# Mutating an antibody against a MafI family immunity protein

The target is a MafI family immunity protein from Pseudomonadota.

Target sequence: MSNFDVIESLFSELAIAAGSELSESERAEIQSFIDVGEYGVALETAVDIYAEEKKIPSAEVVTLIEKLALEMSMEPESVLRRFAA

Starting Fv, numbered sequentially along its heavy (H:) and light (L:) chains: VH: DVQLQESGPSLVKPSQTLSLTCSVTGDSVSSGFWSWIRKFPGNRLEYMGYVNSDGKTKYNPSLKSRISITRDTSKNQYYLDLNSVTTEDTATYYCANYLLDYWGQGTLVTVSA VL: DIVLTQSPATLSVTPGNSVSLSCRASQSIRFFVHWYQQKSHESPRLLIKYGDSLESGIPSRFRGRGRGTRFRLSINSVETEDFGMYFCQQRVGKSLTFGGGTKLEIK

All structures and binding effects here are computed predictions, not laboratory measurements.

## H:p.Ser31Glu, H:p.Gly32Trp, H:p.Phe33Leu and H:p.Asn52Leu

In CDR-H1, H:Phe33 rests against target Leu70, Ser73 and Pro76 (target residues carry no prefix). H:Ser31, H:Gly32 and H:Asn52 graze Glu71, Leu70 and Ser73, respectively. Are these mutations harmful or helpful?

Prediction: Very harmful, apparently. No reliable binding arrangement emerges, so we cannot assign blame. The starting design remains the parent, our best so far.

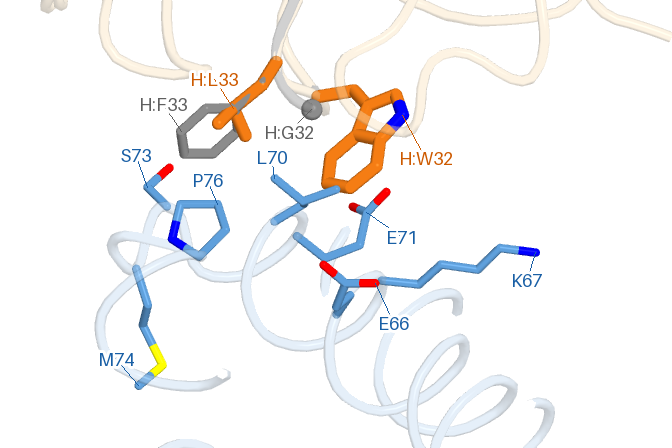
H:p.Phe33Leu and H:p.Gly32Trp overlaid on the parent's pose near Leu70 and Ser73, with old side chains gray, new ones orange and target residues blue. Throughout, dashed lines are the polar contacts of just the one model drawn; the discussion ignores those that don't recur across predictions.

## H:p.Leu99Arg

H:Leu99, in CDR-H3, lies against Glu66, Lys67 and Leu70. Suppose we introduce arginine: what happens to binding?

Prediction: It decreases sharply, and the pose becomes uncertain. A long, charged side chain may fit poorly beside Leu70 and Lys67. Leucine stays.

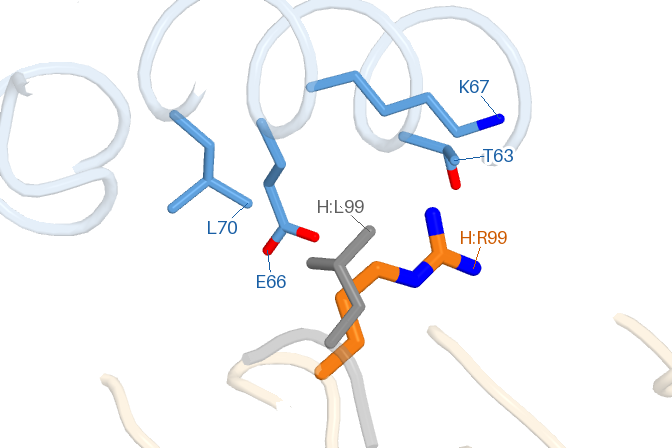
H:p.Leu99Arg beside Glu66, Lys67 and Leu70.

## H:p.Tyr98Phe

Next door, H:Tyr98 touches Leu70 and Pro76 and hydrogen-bonds to Glu77. How does phenylalanine change affinity?

Prediction: It probably lowers it, and no dependable pose appears. Only the hydroxyl is removed, suggesting that its bond to Glu77 helps anchor this parent. Tyrosine stays.

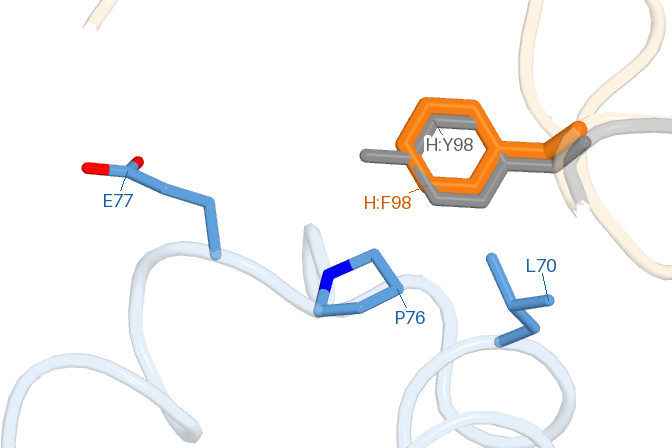
H:p.Tyr98Phe near Leu70, Pro76 and Glu77.

## L:p.Arg30Leu

In CDR-L1, L:Arg30 hydrogen-bonds to the Phe83 backbone and contacts Ala84 and Ala85. A colleague thinks leucine would bind more poorly. Is that true?

Prediction: No, it binds more strongly and becomes the parent. Leucine only brushes Phe83 and Ala84, while H:Phe33 gains Met74 and Glu75. This nonpolar end of the target may prefer a compact, uncharged neighbor.

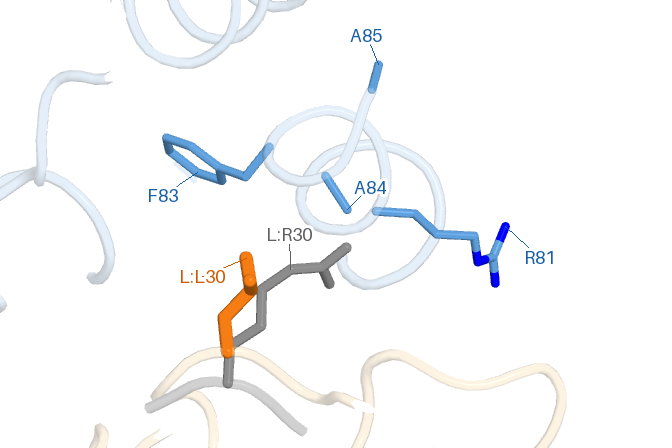
L:p.Arg30Leu beside Phe83, Ala84 and Ala85.

## H:p.Phe33Trp, L:p.Phe32Leu, L:p.Tyr50Phe and L:p.Leu96Ser

H:Phe33 covers Leu70 and the Ser73–Glu75 loop, and L:Phe32 meets Val62 and Phe83. In CDR-L2, L:Tyr50 lies along the Ala59–Glu66 helix, hydrogen-bonding to Glu66. L:Leu96 has no lasting contact. Does this set help, hurt or do neither?

Prediction: It helps, and all four carry forward. H:Trp33 adds Pro76 and a hydrogen bond to the Leu70 backbone, which phenylalanine cannot make. L:Leu32 meets Leu80, L:Phe50 loses the Glu66 bond, and L:Ser96 stays clear. Tryptophan may contribute, but its effect is not isolated.

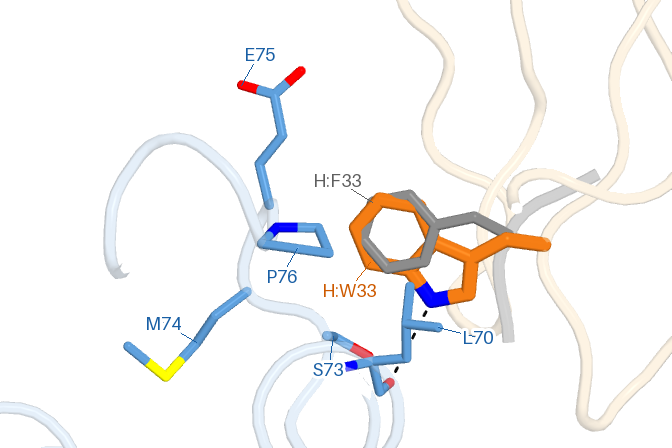
H:p.Phe33Trp against Leu70 and Ser73 through Pro76.

## H:p.Trp33Phe, H:p.Asp54Ser, L:p.Leu30Arg and L:p.Ser53Thr

H:Trp33 spans Leu70 and Ser73–Pro76, and H:Asp54 hydrogen-bonds to Ser73. L:Leu30 contacts Phe83 and Ala84, while L:Ser53 skims Ala59. What do these mutations do to the strength of the complex?

Prediction: They weaken it, so the parent stands. H:Phe33 gives up Met74, Glu75 and the backbone bond, and H:Ser54 hardly reaches Ser73. L:Arg30 regains its Phe83 bond, yet restoring these two starting residues plausibly undoes earlier gains.

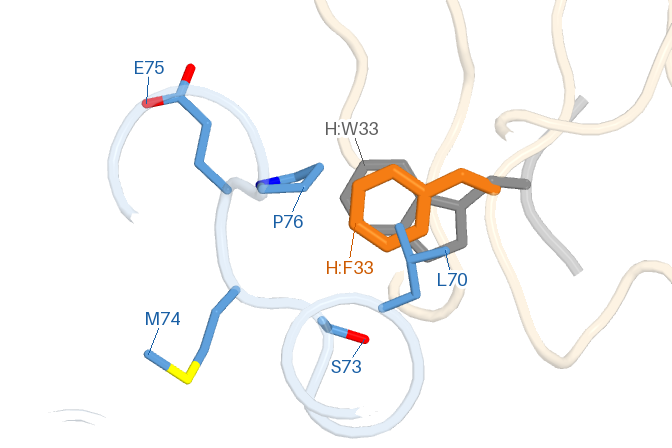
H:p.Trp33Phe near Leu70, Met74 and Glu75.

## H:p.Ser53Asp and H:p.Lys58His

In CDR-H2, H:Ser53 hydrogen-bonds to Ser73, and H:Lys58 now forms a salt bridge with Glu75. Is this pair harmful or helpful?

Prediction: Very harmful, apparently, and we keep neither. H:Asp53 preserves the bond, but H:His58 loses steady contact. Removing a positive charge and adding a negative one probably suits this acidic region badly.

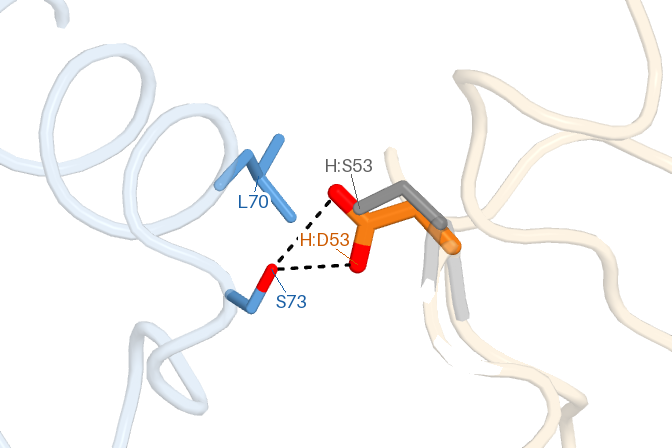
H:p.Ser53Asp beside Leu70 and Ser73.

## H:p.Tyr50Arg, H:p.Lys58His, H:p.Leu99Ser and L:p.Arg91Lys

H:Tyr50 hydrogen-bonds to Glu75, which H:Lys58 also engages. H:Leu99 contacts Glu66 and Leu70, and L:Arg91, in CDR-L3, bridges Glu66 and Glu77. If we introduce all four, what happens to binding?

Prediction: It falls steeply, and the parent stays. H:Arg50 pairs with Glu77 and H:His58 hydrogen-bonds to Glu75, but L:Lys91 holds only Glu66. H:Ser99 disengages, and H:Trp33 loses Met74 through Pro76. The new salt bridge seemingly cannot repay these losses.

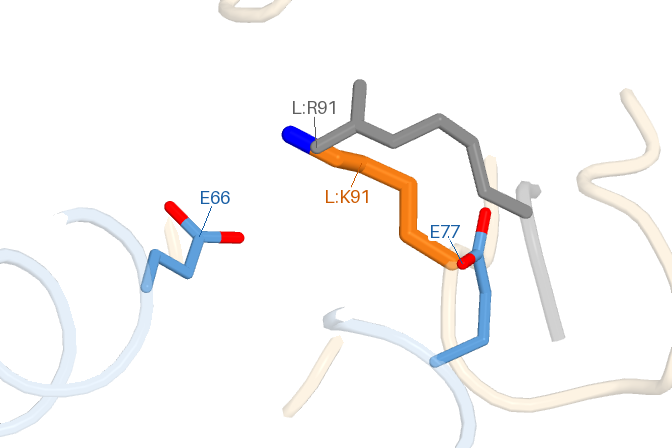
L:p.Arg91Lys with Glu66 and Glu77.

## L:p.Leu30Val and L:p.Phe50Tyr

L:Leu30 sits against Phe83 and Ala84, and L:Phe50 against Val62, Thr63 and Glu66. How does this pair change affinity?

Prediction: It probably raises it greatly, giving a new parent. L:Val30 adds Arg81, while L:Tyr50 restores the Glu66 hydrogen bond and reaches Leu80. L:Leu32 gains Glu77 and Arg81, although H:Trp33 loses its backbone bond. A closer light-chain fit may be responsible, but the two mutations cannot be separated.

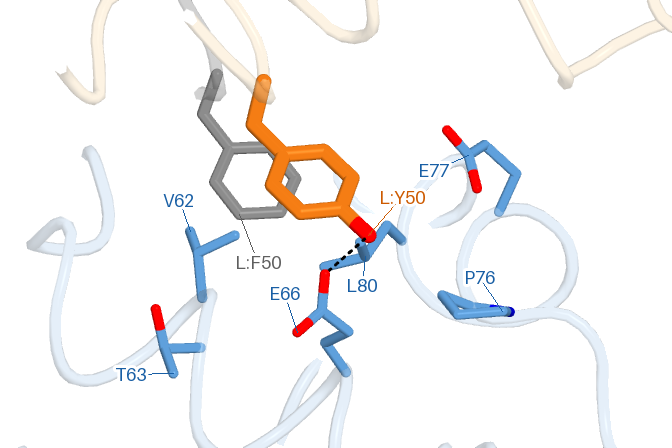
L:p.Phe50Tyr near Val62, Glu66 and Leu80.

## H:p.Trp33Phe, H:p.Tyr98Lys, L:p.Gly51Glu and L:p.Ser96Thr

H:Trp33 covers Leu70 and Ser73–Glu75, and H:Tyr98 now rests on Pro76. Neither L:Gly51 nor L:Ser96 has steady contact. Our colleague expects this variant to bind more poorly. Do you agree?

Prediction: Yes, much more poorly, so the parent remains. H:Phe33 keeps tryptophan's partners, H:Lys98 trades Pro76 for Leu70 and a Glu77 salt bridge, and L:Val30 loses Arg81 and Phe83. The contacts do not clearly explain so large a drop.

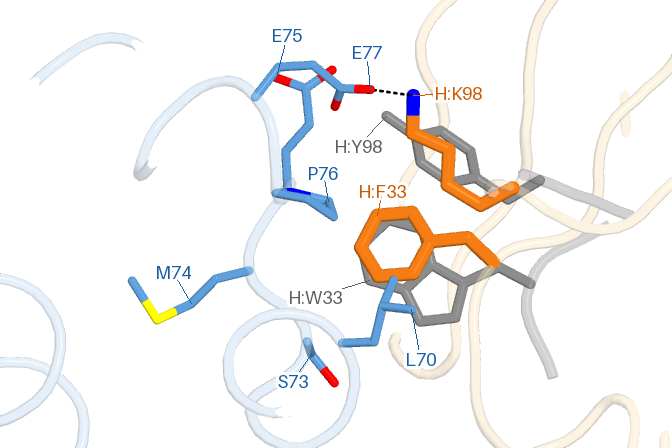
H:p.Trp33Phe and H:p.Tyr98Lys near Leu70, Pro76 and Glu77.

## H:p.Asp54Thr

H:Asp54 hydrogen-bonds to Ser73. How would you rate threonine: helpful, harmful or neutral?

Prediction: Roughly neutral, and aspartate stays. Threonine makes only glancing contact with Ser73, suggesting that this bond contributes little.

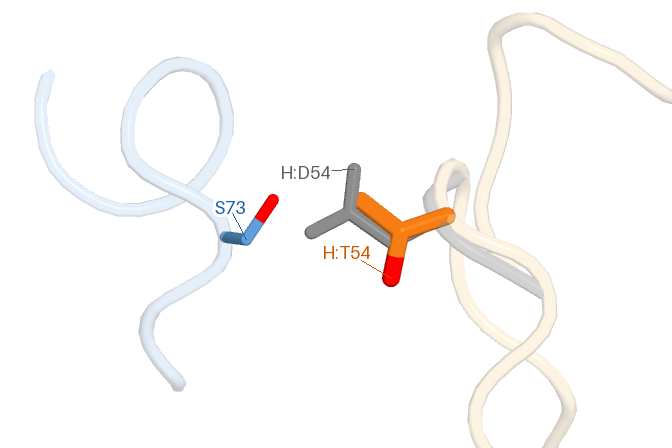
H:p.Asp54Thr beside Ser73.

## L:p.Leu32Val and L:p.Tyr50Trp

L:Leu32 nestles against Glu77, Leu80 and Arg81. L:Tyr50 contacts Val62 and Leu80 and hydrogen-bonds to Glu66. What does this pair do to the complex?

Prediction: It weakens it greatly, and we keep the parent. L:Val32 scarcely reaches Leu80, L:Trp50 hydrogen-bonds to Thr63 instead of Glu66, and L:His34 loses its bond to Glu77. Valine may be too short, tryptophan too bulky, or both.

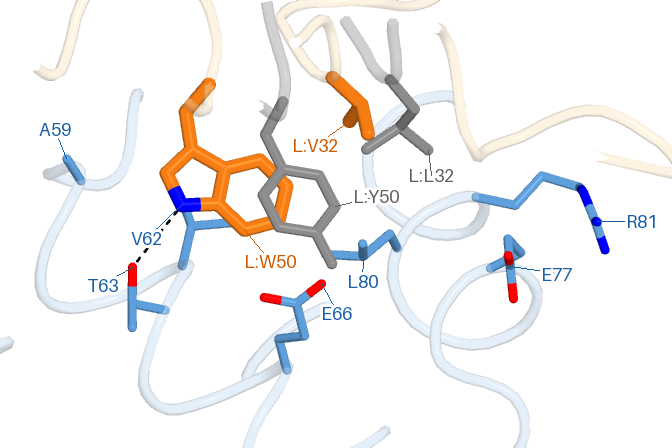
L:p.Tyr50Trp and L:p.Leu32Val near Thr63, Glu66 and Leu80.

## L:p.Leu32Asn and L:p.Tyr50His

The same parent residues share Leu80, with L:Leu32 also touching Glu77 and Arg81, and L:Tyr50 touching Val62 and Glu66. Are asparagine and histidine harmful or helpful?

Prediction: Very harmful, apparently, with no trustworthy pose. More polar side chains probably cover Val62 and Leu80 poorly. The parent stands.

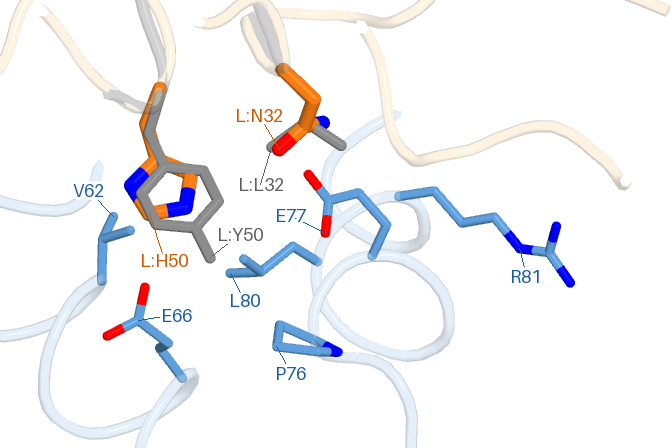
L:p.Tyr50His and L:p.Leu32Asn overlaid on the parent's pose near Val62, Glu66 and Leu80.

## L:p.Ser53Asp

L:Ser53, in CDR-L2, just skims Ala59. If we introduce aspartate, what happens to binding?

Prediction: It stays about the same, and we retain serine. Aspartate settles against Ala59, while framework residue L:Lys49 loses its salt bridge with Glu66. The effects may cancel, or both may be minor.

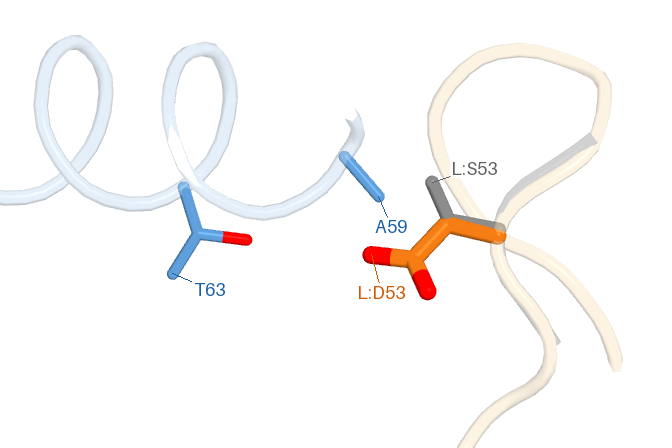
L:p.Ser53Asp near Ala59 and Thr63.

## H:p.Tyr50Lys, H:p.Leu99Tyr, L:p.His34Tyr and L:p.Arg91Lys

H:Tyr50 hydrogen-bonds to Glu75, and H:Leu99 contacts Glu66 and Leu70. Glu77 accepts a hydrogen bond from L:His34 and pairs with L:Arg91. How does this set change affinity?

Prediction: It probably lowers it greatly, leaving the parent in place. H:Lys50 bridges Glu75 and Glu77, and H:Tyr99 keeps leucine's partners, but both light-chain bonds to Glu77 vanish. The pose shifts, and H:Trp33 loses Leu70, Ser73 and Met74. Those losses likely outweigh the new charge pairing.

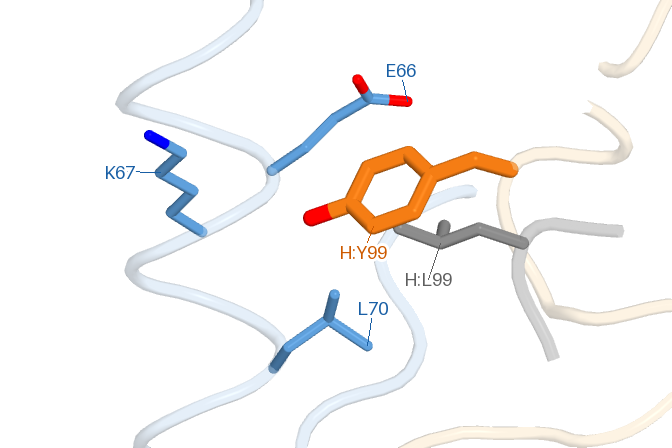
H:p.Leu99Tyr beside Glu66, Lys67 and Leu70.

## What the predictions favor

The best design is the L:p.Leu30Val and L:p.Phe50Tyr variant. It has a confidently modelled interface and is predicted to bind far better than the start, from which it differs by H:p.Phe33Trp, L:p.Arg30Val, L:p.Phe32Leu and L:p.Leu96Ser.

Final sequence: VH: DVQLQESGPSLVKPSQTLSLTCSVTGDSVSSGWWSWIRKFPGNRLEYMGYVNSDGKTKYNPSLKSRISITRDTSKNQYYLDLNSVTTEDTATYYCANYLLDYWGQGTLVTVSA VL: DIVLTQSPATLSVTPGNSVSLSCRASQSIVFLVHWYQQKSHESPRLLIKYGDSLESGIPSRFRGRGRGTRFRLSINSVETEDFGMYFCQQRVGKSSTFGGGTKLEIK

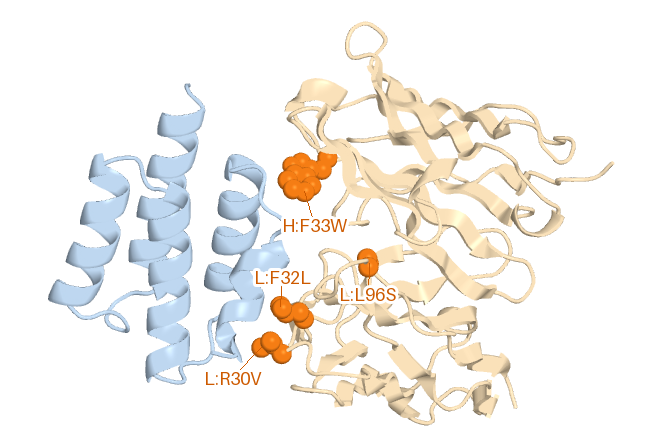
The final complex, with the target pale blue, the binder pale orange and side chains that differ from the start as orange spheres.

The predictions favor close nonpolar coverage of this target. In the heavy chain, that means a broad ring at H:Trp33 over Leu70 and the adjoining loop, H:Tyr98 on Pro76, and H:Leu99 against Leu70. In the light chain, it means compact L:Val30 by Phe83, L:Phe31 by Val62, and L:Leu32 and L:Tyr50 around Leu80.

The target's glutamates call for hydrogen-bond donors and positive charges: L:Tyr50 for Glu66, H:Tyr50 and H:Lys58 for Glu75, and L:His34 and L:Arg91 for Glu77. Many of these preferences rest on combined mutations and remain tentative. H:Asp54 and L:Ser53 appear more forgiving.

The predictions argue against arginine in place of H:Leu99 or at light-chain position 30, against removing the H:Tyr98 hydroxyl, and against gaining a salt bridge at the expense of existing packing.